The nanobody covered a patch of short strands, proline-rich loops and a small helical turn on its target, a DUF3859 domain-containing protein from Aliiroseovarius sp. All structures and binding effects described here were predicted by computation, and none was measured.

Target: MLRALIFLASLMPLAALADPQVLSVQSGFLCNVIDSGTELAEDTLEGHTDLMDAHMLRVIPTSIAPAAKGIHIGVVLQRDPAYTSPIRAVTTHPPMGPEGVTQQSFFTNQTPDGLIGVGWEFEFAYEMLPGDWSISLYDGDVLLHRAQFTVVPPALFPQDISICDGGPELLS

Starting nanobody: QVQLQESGGGLVQAGGSLRLSCAASGSISKNDVLTWYRQAPGKQREWVATMSSSDRAGYASSVEGRFTLSRDNAKNTVYLQMNSLKPEDTAVYYCNLATWTNPYWGQGTQVTVSS

Here is the predicted structure of the unmutated complex.
Amino acid sequence: MLRALIFLASLMPLAALADPQVLSVQSGFLCNVIDSGTELAEDTLEGHTDLMDAHMLRVIPTSIAPAAKGIHIGVVLQRDPAYTSPIRAVTTHPPMGPEGVTQQSFFTNQTPDGLIGVGWEFEFAYEMLPGDWSISLYDGDVLLHRAQFTVVPPALFPQDISICDGGPELLS
Amino acid sequence: QVQLQESGGGLVQAGGSLRLSCAASGSISKNDVLTWYRQAPGKQREWVATMSSSDRAGYASSVEGRFTLSRDNAKNTVYLQMNSLKPEDTAVYYCNLATWTNPYWGQGTQVTVSS
């Protein structure tokens, strides 16, 4: 008994497939930021990065942010907890400081259940640069996610977009 | 979904003027922000000017006083009037529409300012 099965190759849509280790991701304003220490980060301008409690973070989705003191932009990514390889966060921004640095990076922490929270806080005047910003997460050479932000002068930020704990007070 | 098309680029002598257009197809929300960027060869993309939905505008210090944003809401188009052009203004100019969820980019228009 002979059965020949001819499979026609189905044309799948050429959509970008998310890496299987990424279960969910949100990007926008990071709210309820609770500091939980610092780590050395040699590839940053300050040489250190502040640790955040990823489980306490709330995300208000946005791709627009004001360059204003106290604003946090960032990414919360739920990784399949079976993956434990180091994750590198890369922030790309307009030329910053006297040396015109355009990238800063550090290795993230991951919770035991695979949650990663990565952000940028606008703290100093030299950081408040309107332009094209991004925060990317890498597993080795594999890009897991890139969040892109249009950072604007605070006076041009849309007043109807919600920010953590009230919008206008955060605009200087 | 929004598609952006820049136009109005070209070659101009120093001291001259050009008007760039960014025409949007699709819905633009009152909370969307339109920004012009430029990129010269071998340089990072540079913020040029931003127009808010309330028609307020802000400019990079390198262009303030020479460049002016305006909008025609009936045509869904933002204009960048560039006066007193300098060779340093030579770049590909991109418009960007930043929305609540996604940014949209045009393909760019070349501006070349000869001395």

Residues are numbered sequentially along each chain, not by an antibody scheme. At the outset, the binder's CDR1 lay near target Pro158, Asp160 and Ile161, CDR2 beside Ala155 and Leu156, and CDR3 along Pro61 to Ile64 and Thr150. Its framework covered target Pro130 to Asp132. Every substitution was made in the binder and compared with the best design so far, the working design.

## Variant 1: Thr35→Asp and Asn96→Ala

For the Thr35→Asp, Asn96→Ala variant, predicted affinity fell sharply relative to the starting design. Thr35 in CDR1 had grazed target Thr150, and Asn96 in CDR3 had hydrogen-bonded to it. The variant could not be placed reliably. Burying a charge or removing a polar partner may have been responsible.

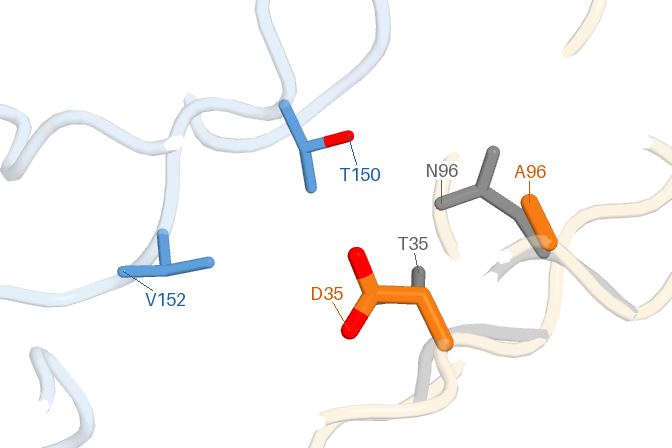
Thr35→Asp and Asn96→Ala, overlaid on the earlier pose near target Thr150 and Val152, with old side chains gray, new ones orange and target residues blue. Throughout, dashed lines are the polar contacts of just the one model drawn; the text counts only contacts that most of the models share.

## Variant 2: Thr50→Val and Ala98→Leu

Thr50→Val with Ala98→Leu was expected to weaken the complex greatly. Thr50 in CDR2 had rested against target Leu156, and Ala98 in CDR3 against Ile64 and Thr150. No dependable binding mode emerged. Leucine may have overfilled a space suited to a methyl group, although valine also removed a hydroxyl.

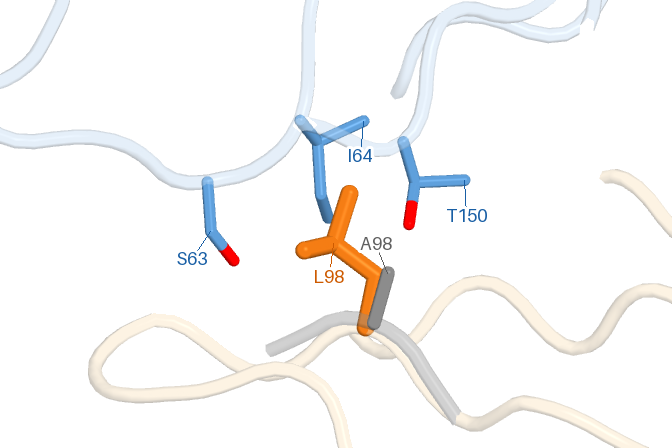
Ala98→Leu, overlaid on the earlier pose beside target Ser63, Ile64 and Thr150.

## Variant 3: Ser52→Trp and Pro103→Tyr

Following Ser52→Trp and Pro103→Tyr, predicted binding was much reduced. Ser52 in CDR2 had touched target Leu156, and Pro103 in CDR3 had touched Gln148. The variant's placement was uncertain. Either large ring could have crowded the interface, and losing proline could have loosened CDR3.

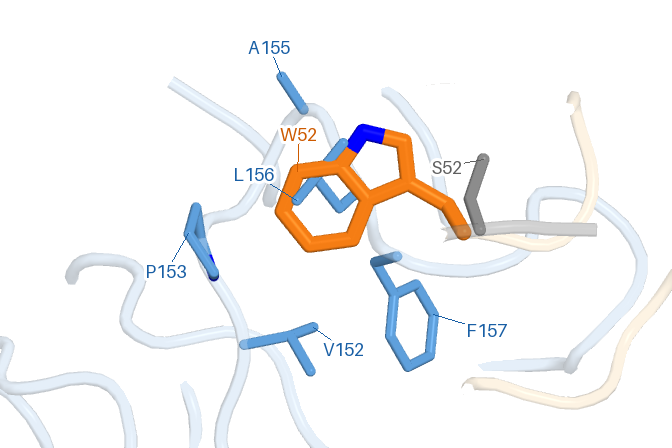
Ser52→Trp, overlaid on the earlier pose near target Pro153, Ala155 and Leu156.

## Variant 4: Ala98→Met and Trp100→Ile

Modelling of Ala98→Met with Trp100→Ile gave severely impaired binding. Trp100 in CDR3 had lain against target Pro61, hydrogen-bonded to its backbone and paired main chains with Ser63. No trustworthy complex was obtained. Isoleucine has no side-chain donor, and methionine again added bulk beside target Ile64 and Thr150, so either might have contributed.

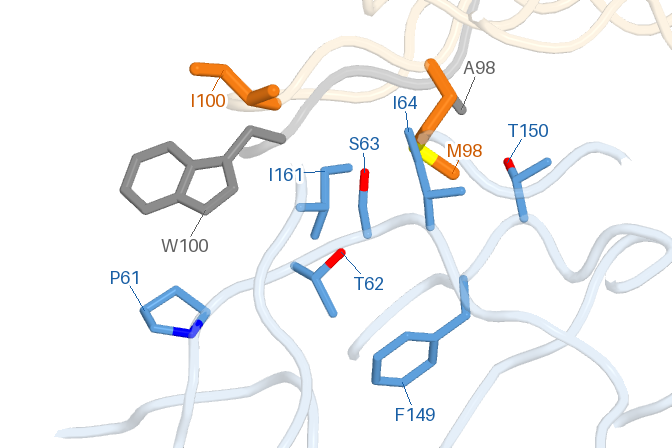
Trp100→Ile and Ala98→Met, overlaid on the earlier pose near target Pro61, Ser63, Ile64 and Thr150.

## Variant 5: Thr35→Ser and Ser52→Asn

With Thr35→Ser and Ser52→Asn, predicted affinity rose. Where Ser52 had simply touched target Leu156, Asn52 hydrogen-bonded to its backbone, while Ser35 made no lasting target contact. Elsewhere, binder Tyr37 gained a hydrogen bond to the target's Gly131 backbone, and binder Asn31 drew away from Pro158. An amide meeting exposed main chain was a plausible source of the gain, though it was not tested alone. Both substitutions entered the working design.

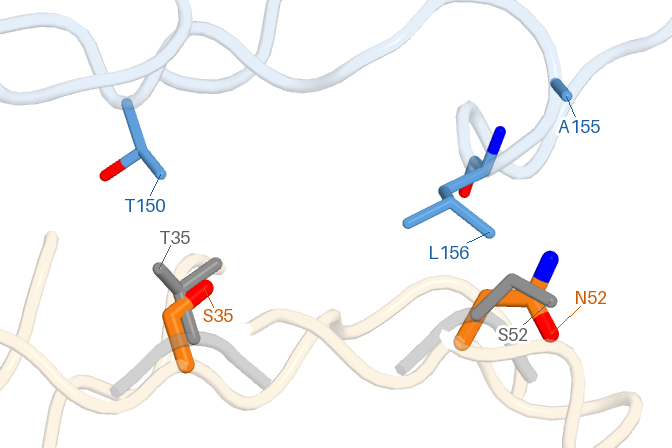
Ser52→Asn and Thr35→Ser with target Thr150, Ala155 and Leu156.

## Variant 6: Ala57→Pro and Trp100→Phe

The pair Ala57→Pro and Trp100→Phe was expected to weaken the complex substantially. Phe100 kept the main-chain pairing with target Ser63 and reached Ile161, but lost tryptophan's contacts with Pro61 and Thr62, including the hydrogen bond. Pro57, like alanine, only brushed target Leu156, yet binder Asn52 lost its bond to that residue. Proline may have distorted CDR2 while phenylalanine removed a donor from CDR3.

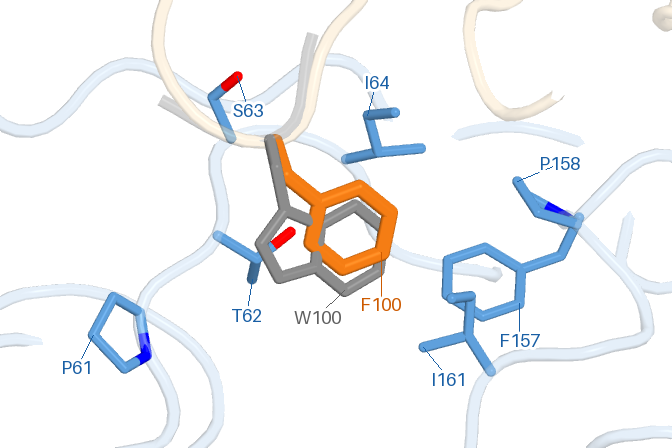
Trp100→Phe beside target Pro61, Thr62, Ser63 and Ile161.

## Variant 7: Asn31→Tyr and Asn52→Leu

After Asn31→Tyr and Asn52→Leu, modelled binding was greatly reduced. Asn31 in CDR1 had only skimmed target Ile64 and Pro158. Leucine resembles asparagine in size but could not reproduce the side-chain bond from position 52 to target Leu156. The complex was too uncertain to assign contacts, and tyrosine's bulk remained another possible cause.

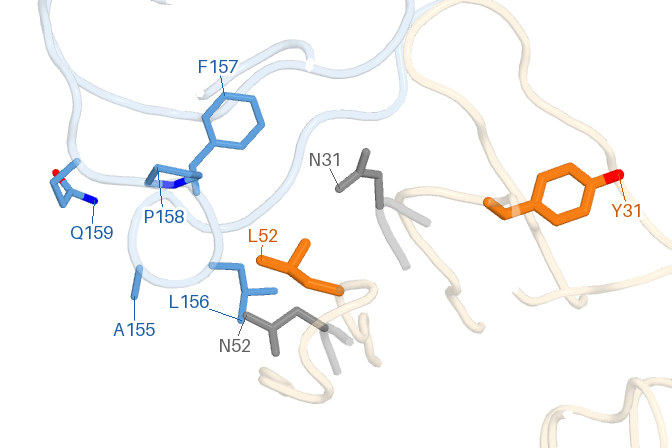
Asn52→Leu and Asn31→Tyr near target Leu156, Pro158 and Gln159.

## Variant 8: Ala57→Lys and Trp100→Arg

The prediction for Ala57→Lys with Trp100→Arg was improved binding. Arg100 gave up tryptophan's packing against target Pro61 and Thr62, but kept the hydrogen bonds to the Pro61 and Ser63 backbones and reached Ile161. Lys57 stayed marginal to Leu156, and binder Asn31 regained target Pro158. Arginine's long chain and donor-rich tip may have suited this mix of nonpolar surface and exposed backbone, though lysine could share the credit. Both were carried forward.

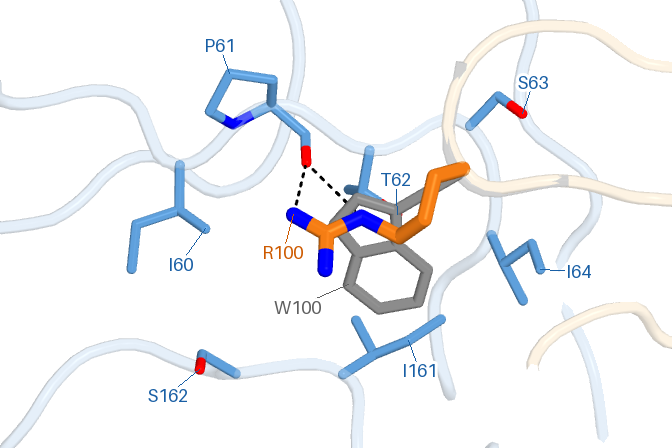
Trp100→Arg among target Pro61, Thr62, Ser63 and Ile161.

## Variant 9: Thr101→Arg

For Thr101→Arg, predicted affinity dropped relative to the working design. Both side chains made only glancing contact with target Ser63 from CDR3, so the contacts did not explain the loss.

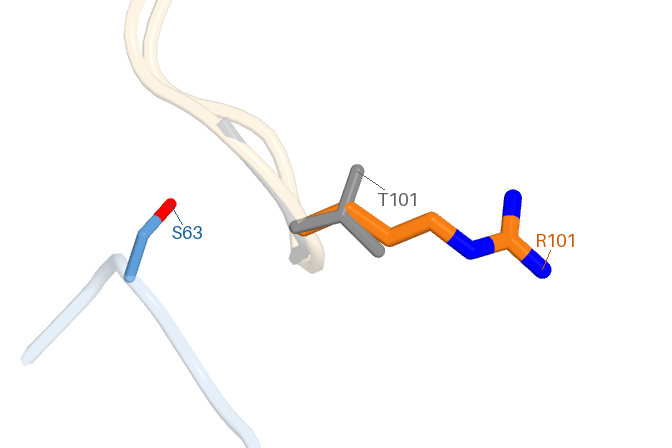
Thr101→Arg beside target Ser63.

## Variant 10: Ala98→Asn and Arg100→Thr

Ala98→Asn with Arg100→Thr was expected to leave the complex far weaker. Asn98 kept alanine's packing and added hydrogen bonds to target Ser63 and Thr150. Thr100 retained Ser63 and Ile161 and bonded to Thr62 through its own main chain, but lost the bond to Pro61. The added bonds may not have repaid the cost of burying an amide or shortening arginine.

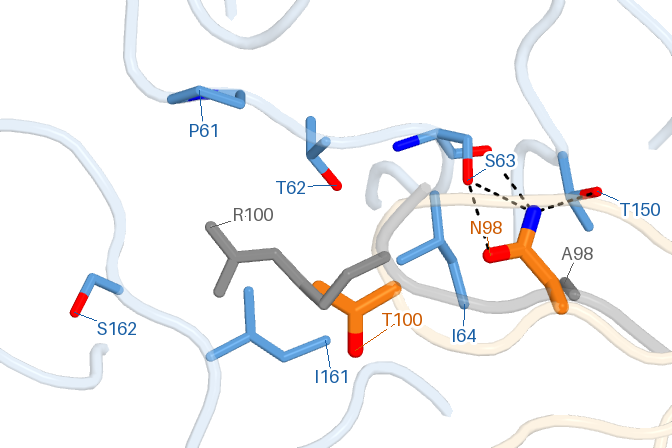
Arg100→Thr and Ala98→Asn near target Pro61, Ser63, Ile64 and Thr150.

## Variant 11: Arg100→Gly

Following Arg100→Gly, computed binding was reduced. Glycine paired main chains with target Thr62, replacing arginine's contacts with Pro61, Ser63 and Ile161. Binder Thr99 paired with Ser63 instead, and Asn96 bonded to Thr150. In CDR1, Lys30 lost its salt bridge to target Asp160, and Asn31 moved from Pro158 and Ile161 to Gln159. This single substitution suggested that arginine helped position both loops.

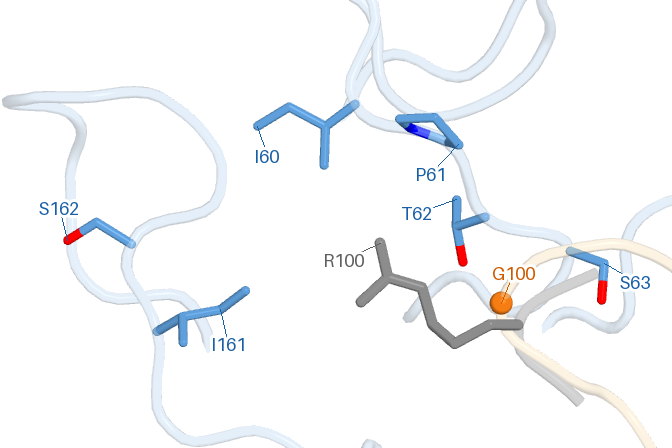
Arg100→Gly near target Pro61, Thr62, Ser63 and Ile161.

## Variant 12: Gly58→Gln

The model indicated improved binding for Gly58→Gln. Glycine in CDR2 had scarcely reached target Leu156, whereas glutamine lay against both Pro153 and Leu156. Binder Thr50 also gained contact with Pro153. Glutamine's methylene groups probably covered this nonpolar patch while its amide could stay solvated. The substitution joined the working design.

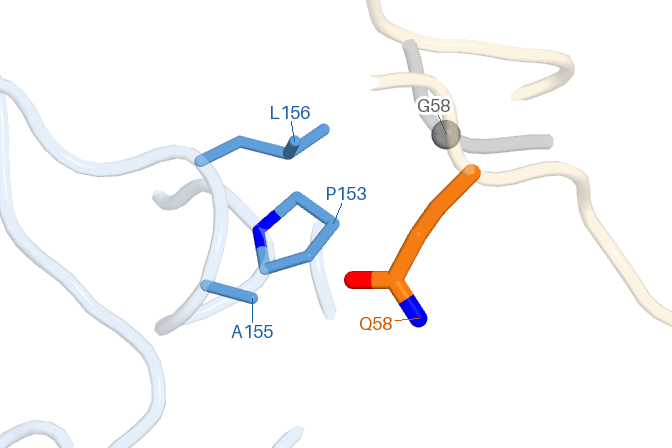
Gly58→Gln beside target Pro153, Ala155 and Leu156.

## Variant 13: Ser29→Leu and Arg56→Lys

With Ser29→Leu and Arg56→Lys, predicted affinity stayed about level. Position 29 in CDR1 had no persistent target contact before or after. Lys56 in CDR2 leaned on target Leu156 as arginine had, presumably through a similar aliphatic stem. Neither substitution was kept.

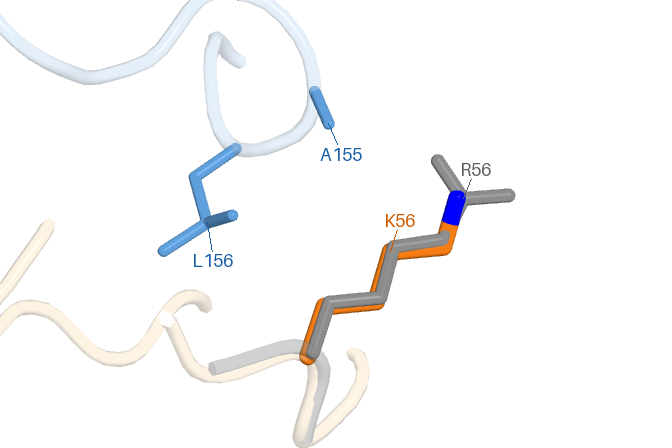
Arg56→Lys beside target Ala155 and Leu156.

## Variant 14: Asn52→Gln and Asn96→His

Asn52→Gln with Asn96→His was expected to destabilize the complex markedly. Asn52 had both touched and hydrogen-bonded to target Leu156, while Asn96 by then only grazed Thr150. No reliable arrangement was found. An extra methylene may have misplaced the amide at 52, or histidine may have been too bulky at 96.

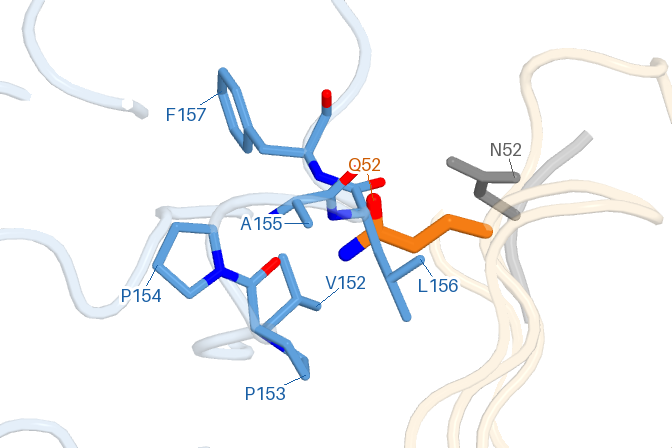
Asn52→Gln, overlaid on the earlier pose near target Pro153, Ala155 and Leu156.

## Variant 15: Thr50→Ile and Thr99→Asn

Following Thr50→Ile and Thr99→Asn, predicted binding was strongly reduced. Ile50 added target Val152 to threonine's contacts with Pro153 and Leu156, and Asn99 in CDR3 preserved the main-chain bond to Ser63. In the binder framework, however, Tyr37 and Gln44 lost hydrogen bonds to the target's Gly131 and His93 backbones, and Trp47 left Pro153. Isoleucine may have nudged this face away, although the two substitutions were not separated.

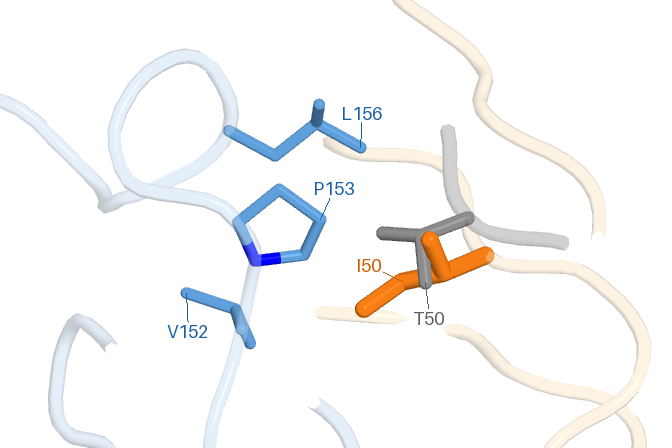
Thr50→Ile beside target Val152, Pro153 and Leu156.

## What the predictions favored

The best design was variant 12, which carried Thr35→Ser, Ser52→Asn, Ala57→Lys, Gly58→Gln and Trp100→Arg. Its interface was modelled with confidence, and its predicted binding was far better than at the start.

Final nanobody: QVQLQESGGGLVQAGGSLRLSCAASGSISKNDVLSWYRQAPGKQREWVATMNSSDRKQYASSVEGRFTLSRDNAKNTVYLQMNSLKPEDTAVYYCNLATRTNPYWGQGTQVTVSS

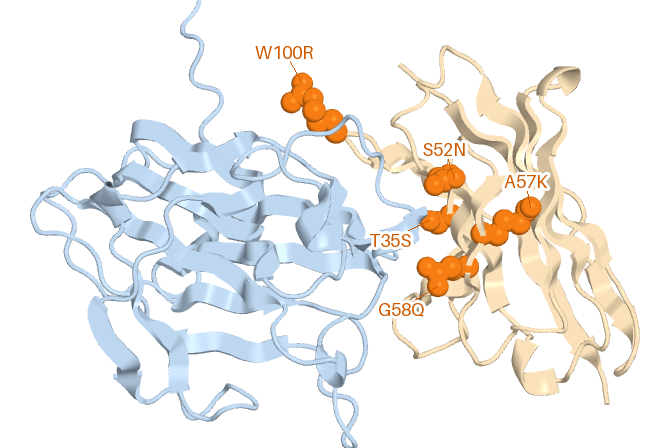
The final complex, with the target pale blue, the binder pale orange and side chains that differ from the start as orange spheres.

Around target Pro153 and Leu156, the predictions favored polar binder residues that could also pack: Thr50, Gln58, a long side chain at 56, and Asn52 bonded to the backbone. Along target Ser63, they favored main-chain hydrogen bonds from binder positions 99, 100 and 102, with a small Ala98 against Ile64 and Thr150. Long, polar Arg100 lay against target Ile161, although its Pro61 bond was not evident in the final model.

The rest of the interface rested on salt bridges from binder Lys30 and Arg45 to target Asp160 and Asp132, on binder Asn31 and Val33 against Pro158, and on framework Tyr37, Gln44 and Trp47 meeting target Gly131, His93 and Pro130, respectively.

The predictions disfavored glycine at binder position 100 and arginine at 101. Less certainly, since the evidence came from paired substitutions, they argued against enlarging Ala98, replacing Asn52 or Asn96, making position 50 purely hydrophobic, and putting isoleucine, phenylalanine or threonine at 100. Overall, they favored covering the target's nonpolar patches while preserving the existing backbone hydrogen bonds.